# Side-chain swaps in a minibinder against a Spiroplasma ABC transporter ATP-binding protein

The target was the ABC transporter ATP-binding protein of the Spiroplasma endosymbiont of Aspidapion aeneum.

Target sequence, possibly a single domain: MQISFEDVNKMFDEESGLNDINIKIDKGIIGLLGVNGAGKTTFLRLLTGLIIPNSGSVDVNDISTSERHFRLNKIGYVSSEDDIPKSLSVRKFIKIYKYMNSEKKSRINTLAKLLNFKLDSKKKIKDLSTGMYQKLKICITLGYDRDIYLLDEPTIGLDPVAAKLLAEYLKEIANDKIIIYASHILEEVAHLCNKVIIIKNNEIFINEDVSNWDNIINKQTEIYYDFYAKNQNIKDVLNGDANE

Starting minibinder: MDIKEEVKELFREIYIKYIIYVIKYRDNYDNDDDYDYGNHDDDTYDKINEYVDLFEFLLDLLEALEEAD

Predicted structure:
């Protein structure tokens, strides 16, 4: 099982997208780091086939993500988008999702119990809190067996106990899978991941084993401070009310 | 392919199209200031409602097919 980006370019403008991506990803839990706007979401969307590269190829087990029969049902994607039809009830959507995934091994009831989420709720999805909406995304995605999971900030909206339980669940299911874990919480990445990719300025900057954590965290910290130092002065932020 | 499997496949296709539409809506970054809250929201609601109607129709069809066995 392998993900491959070969000479991939996908730019939406001069600053947004990915440029000259060459990387191979093997099984494991891979941390995906970088500042907002560096290209992390573009990276994940290319892997799902939801967007197509301008040039180059993205392949999953030698199948191009650009092929018409490439499908999201082979990849579990927890996105940052509101991509669940919110006017449906939880109960109705879960029924639909079970039909779409009836051939897959399911742990959705176990995962829902772990996260204290009611799969049979008659509540409309639009009426869920942000945290309960995140739990719904996690349950439908990680509750069905797939070879590849793409998780974009999966702990946002979760309390610390739920976040820990999710991490334990991911370790339990990780065998023979590729799990890409995009998070800004470095402690989660250090604890959960065995390799780390850092995207900087629309390119792969780091692709290293987590054993090199000191180098990884130093590089990510440099990128973080350079990004926020360029865009904000801490003294101005702290004194903003006083300078009215 | 039996009709039940055809309906499931149609569900998957419609769901993918829905996700692509949501991404297109979120990526509406073309910023020549034709961003109109009313006009933009109306188009989005129309398309979302079409997809929701299709999801509900297909669910009713699948439930009827299950009851027929």

Nothing was measured, and all structures and outcomes described here were computed predictions.

## D to S at position 27

Swapping D for S at position 27, in the binder's first helix, left the predicted hold about as it was in the parent (the best design so far, here the starting one). A hydrogen bond replaced the salt bridge to the target's R45, suggesting that a neutral polar partner could serve this arginine. The parent was kept.

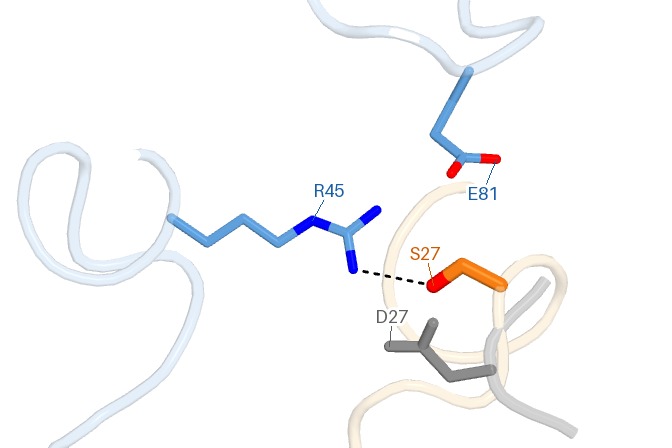
D to S at position 27 near R45 and E81, with the old side chain in gray, the new one in orange and target residues in blue. Throughout, dashed lines are the polar contacts of just the one model drawn; the text counts only contacts that most of the models share.

## L to F at position 59

The mutant with F for L at position 59, in the second helix, had about the same predicted affinity as the parent, which was retained. Leucine had lain against the target's K92, K95, I96 and Y99. Phenylalanine kept all but Y99, which the binder's K4 and F11 now reached, so the site appeared to accommodate a larger hydrophobic group through rearrangement.

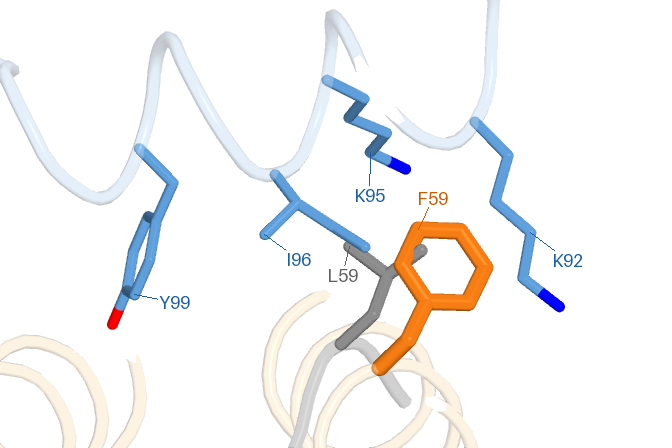
L to F at position 59, with target residues K92, K95, I96 and Y99.

## T to Y at position 44

For this binder, T to Y at position 44 helped predicted binding, and the mutant became the parent. Neither side chain made steady contact with the target from this site in the second helix. A salt bridge appeared between the binder's E13 and the target's R68, but the contacts did not establish why the swap helped.

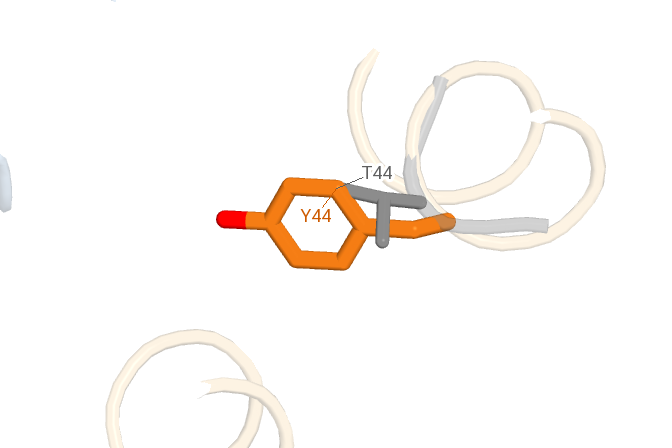
T to Y at position 44, with no target residue near enough to be drawn.

## R to H at position 26

R to H at position 26 left the modelled grip essentially unchanged and was not adopted. From the first helix, arginine had rested against the target's E81 and formed a salt bridge with it. The shorter, mostly neutral histidine only grazed E81, which implied that the ion pair contributed little.

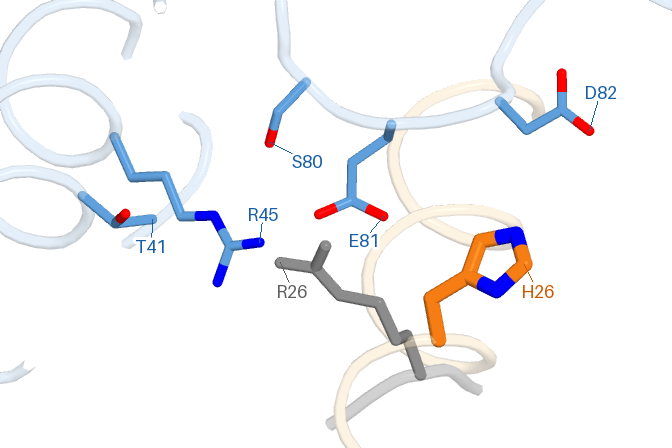
R to H at position 26, with target residues T41, R45, S80, E81 and D82.

## Y to T at position 18

The predicted affinity of the Y to T mutant at position 18 was far lower than the parent's, and it was discarded. This first-helix tyrosine had covered D83, I84 and P85 in a target loop. With threonine, the binder could not be placed reliably, so no new contacts could be read. The small, branched side chain probably could not replace the broad face of the ring.

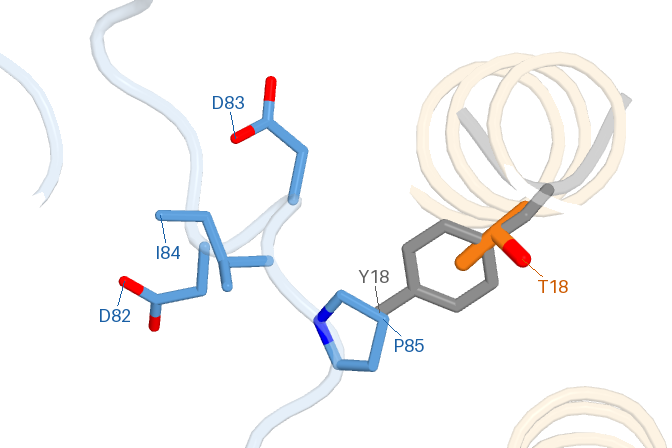
Y to T at position 18, with target residues D82, D83, I84 and P85.

## F to L at position 55

F to L at position 55 hindered binding in the prediction, and the parent stood. The phenylalanine, in the second helix, had sat against the target's P85, whereas leucine merely brushed P85 and I96. Aromatic rings stack well on proline, and a new contact between the binder's V52 and P85 apparently did not make up the loss.

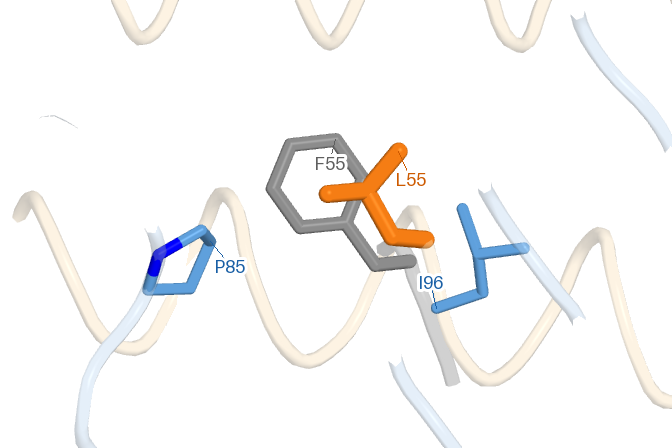
F to L at position 55, with target residues P85 and I96.

## Y to A at position 18

Y to A at position 18 left the predicted hold far looser, and the swap was rejected. As with threonine, the binder's position on the target became uncertain. Alanine suits a helix well, so the shared cause was more likely the loss of the tyrosine's coverage of the target's D83, I84 and P85 than a disturbed helix.

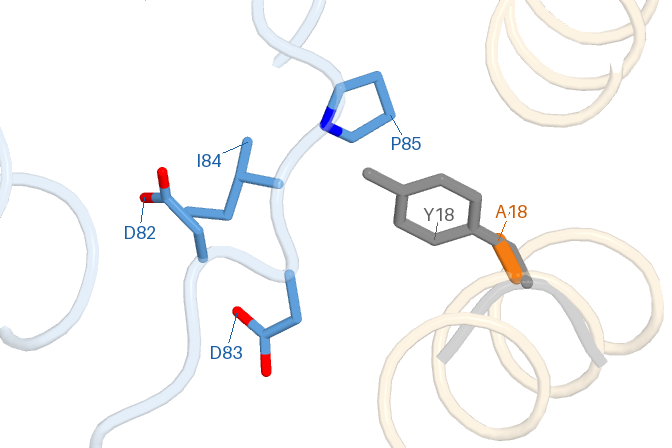
Y to A at position 18, with target residues D82, D83, I84 and P85.

## I to V at position 19

With V in place of I at position 19, the computed affinity matched the parent's closely, and isoleucine stayed. Both side chains reached from the first helix to the target's L50. This hydrophobic contact seemed able to spare a carbon.

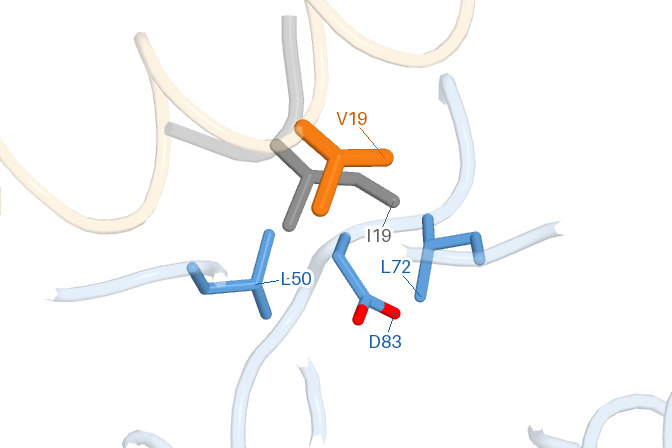
I to V at position 19, with target residues L50, L72 and D83.

## E to W at position 13

Swapping E for W at position 13, in the first helix, was predicted to be roughly neutral and was not kept. The salt bridge to the target's R68 gave way to a glancing contact, and the binder's Y18 lost the target's I84. This weakened the case that the bridge accounted for the gain from Y44.

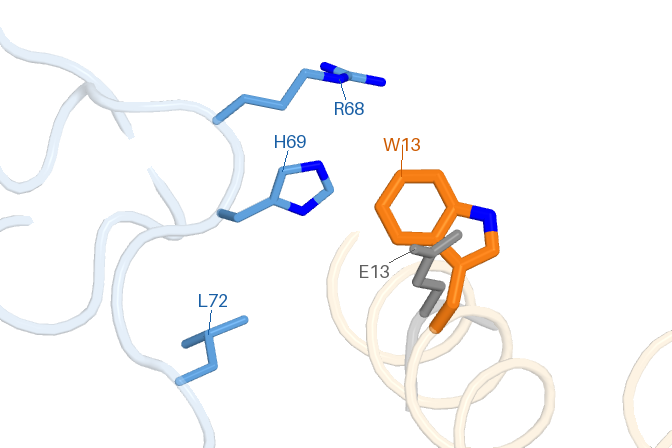
E to W at position 13, with target residues R68, H69 and L72.

## E to I at position 56

E to I at position 56 left the expected hold much as it was, so the parent remained. From the second helix, glutamate had touched the target's L88 and K92 and paired with the lysine's charge. Isoleucine kept only L88, and the bridge from the binder's E13 to the target's R68 also disappeared. Neither ion pair seemed essential.

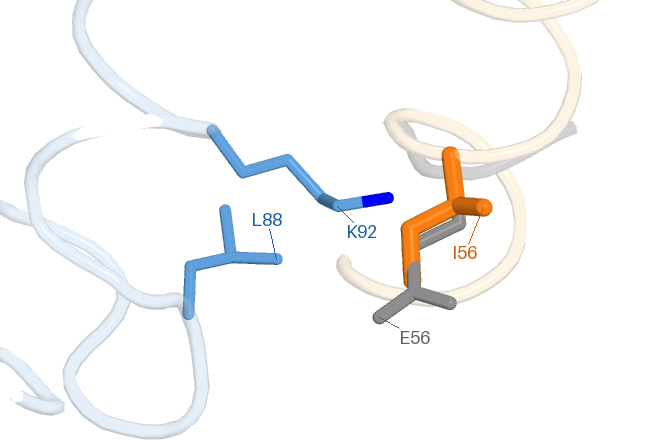
E to I at position 56, with target residues L88 and K92.

## F to L at position 11

The F to L mutant at position 11 had a far higher predicted affinity and became the new parent, carrying Y44 with it. Leucine met the target's I96 and M100, just as phenylalanine had. Further along the first helix, however, the binder's I19 gained the target's L72, I20 gained L50, and V22 gained D83. The smaller, more flexible side chain may have let the helix settle closer to the target.

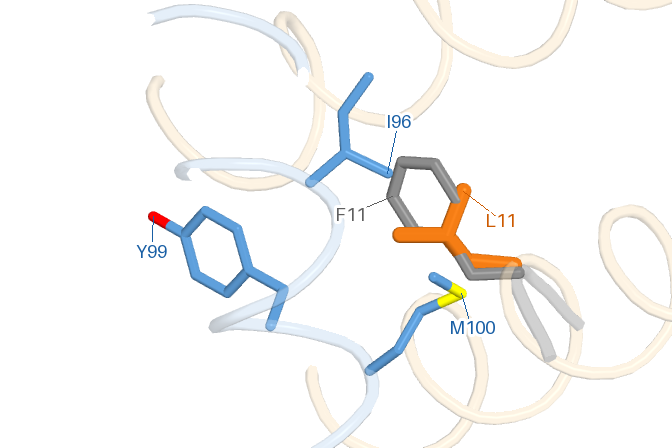
F to L at position 11, with target residues I96, Y99 and M100.

## L to Y at position 62

L to Y at position 62 greatly hindered predicted binding and was dropped. Both residues touched the target's Y99 from the second helix, but with tyrosine the binder's L11, I19 and V22 lost the target's I96, L72 and D83, respectively. The binder's R12 also came near the target's K104, another positive charge. The larger ring plausibly pushed the binder out of its close fit.

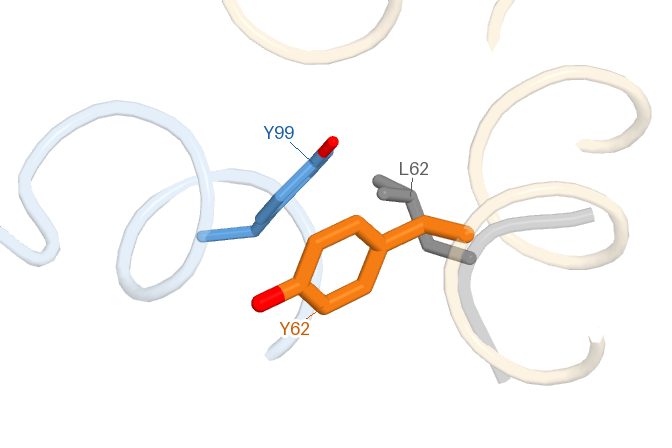
L to Y at position 62, with target residue Y99.

## D to P at position 32

D to P at position 32 left the modelled hold about the same and was not carried forward. Neither residue steadily contacted the target from this binder loop, where proline's restricted backbone was apparently tolerated.

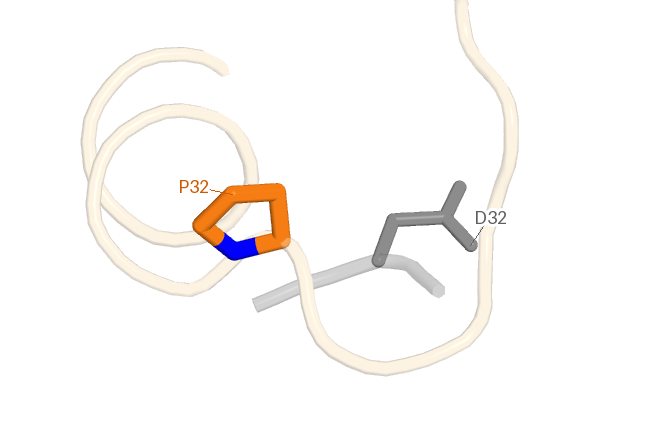
D to P at position 32, with no target residue near enough to be drawn.

## D to R at position 30

The mutant with R for D at position 30 was predicted to bind about as well as the parent, which was kept. Aspartate had made no lasting target contact from this part of the first helix, while arginine formed a salt bridge with the target's E81. As at position 26, pairing with E81 seemed worth little, perhaps because water competes for exposed charges.

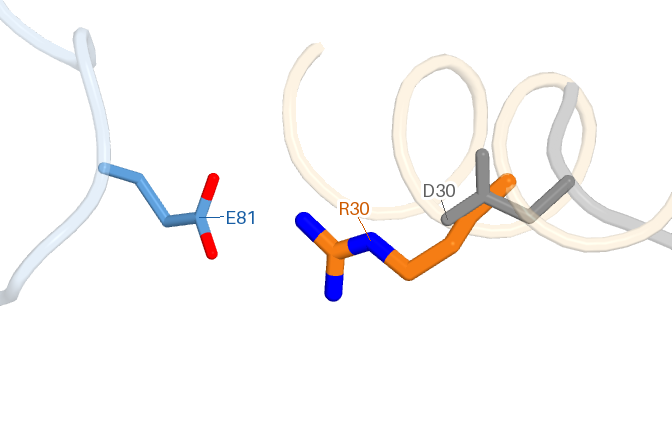
D to R at position 30, with target residue E81.

## I to V at position 20

I to V at position 20 had little effect on computed binding, and the parent was unchanged. Isoleucine had leaned on the target's L50 from the first helix, whereas valine only skimmed L50 and R71. This contact was therefore unlikely to explain, by itself, the benefit of L11.

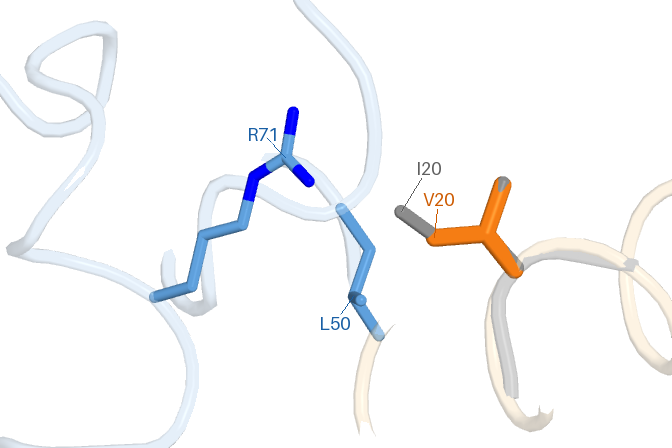
I to V at position 20, with target residues L50 and R71.

## V to I at position 52

V to I at position 52 left the predicted grip about level with the parent's, and valine was retained. Either residue met the target's L88 from the second helix, so the extra carbon found no new partner. The binder's I19 lost the target's L72 without evident cost.

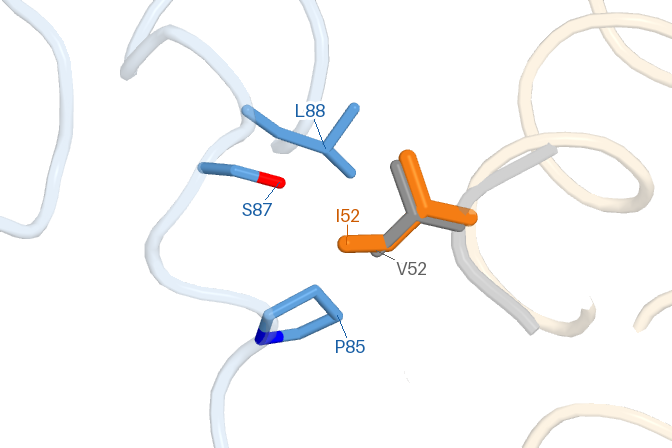
V to I at position 52, with target residues P85, S87 and L88.

## K to Y at position 8

The expected affinity of the K to Y mutant at position 8 was far below the parent's, and it was set aside. Lysine, in the first helix, had lain along the target's Y99 and hydrogen-bonded to S102. Tyrosine kept only Y99. The binder's F55 gained the target's I96, but I19 lost L72 and V22 lost D83. The missing hydrogen bond, the bulk of the ring or both may have unsettled the helix.

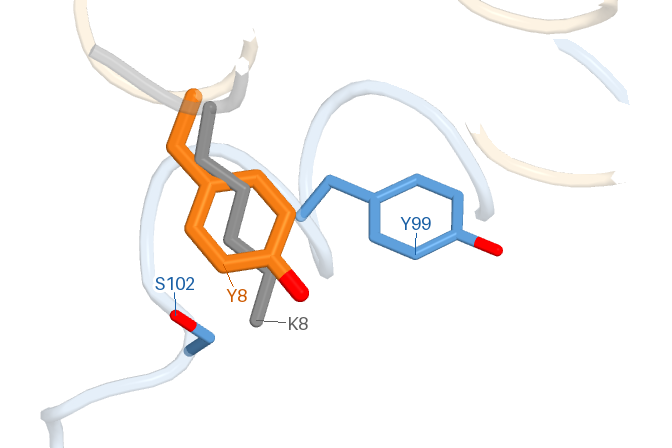
K to Y at position 8, with target residues Y99 and S102.

## F to T at position 55

F to T at position 55 hindered modelled binding and was not adopted. Threonine touched the target's I96 instead of P85. Although the binder's I20 gained the target's R71, Y15 lost Y97, I19 lost L72, and V22 lost D83. Together with the leucine mutant, this suggested that P85 was best served by a large ring.

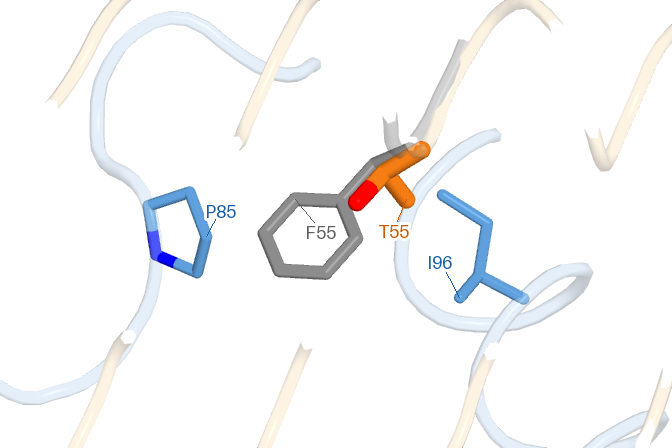
F to T at position 55, with target residues P85 and I96.

## The resulting design

The best design combined T to Y at position 44 with F to L at position 11. Its interface was modelled with confidence, and its predicted binding was far better than that of the starting design.

Final sequence: MDIKEEVKELLREIYIKYIIYVIKYRDNYDNDDDYDYGNHDDDYYDKINEYVDLFEFLLDLLEALEEAD

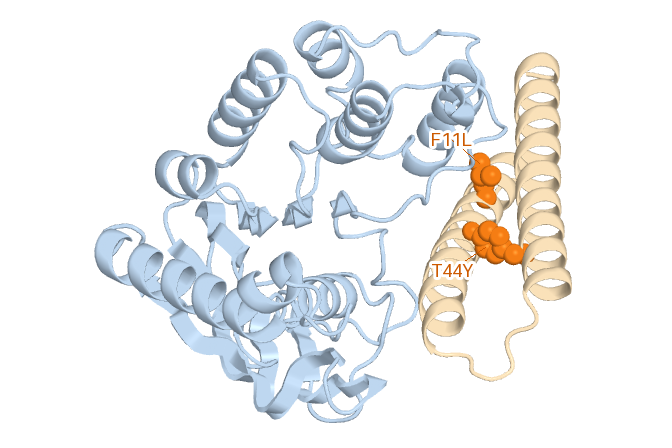
The final complex, with the target in pale blue, the binder in pale orange and the side chains that differ from the start as orange spheres.

## What the predictions favored

The predictions favored aromatic side chains at binder positions 18 and 55, facing the target loop from D83 to P85. Smaller replacements were costly at both, especially at 18. Against the target's helical patch of I96, Y99 and M100, they favored slimmer residues: leucine at 11 and 62, and at 8 a lysine able to reach S102. Aromatic rings fared far worse at those positions, although phenylalanine was tolerated at 59. Tyrosine was preferred to threonine at 44 for reasons the contacts left open.

Binder positions 19 and 20, by the target's L50, and 52, by L88, accepted either valine or isoleucine. The binder's R12 and Y15 also engaged the target around M100 but were never varied. Salt bridges to the target's R45, R68, E81 and K92 could each be given up with little predicted effect. Overall, the predictions favored a close hydrophobic fit over extra charge pairs, and argued against stripping the rings from around P85 or placing new ones at positions 8 and 62 beside Y99.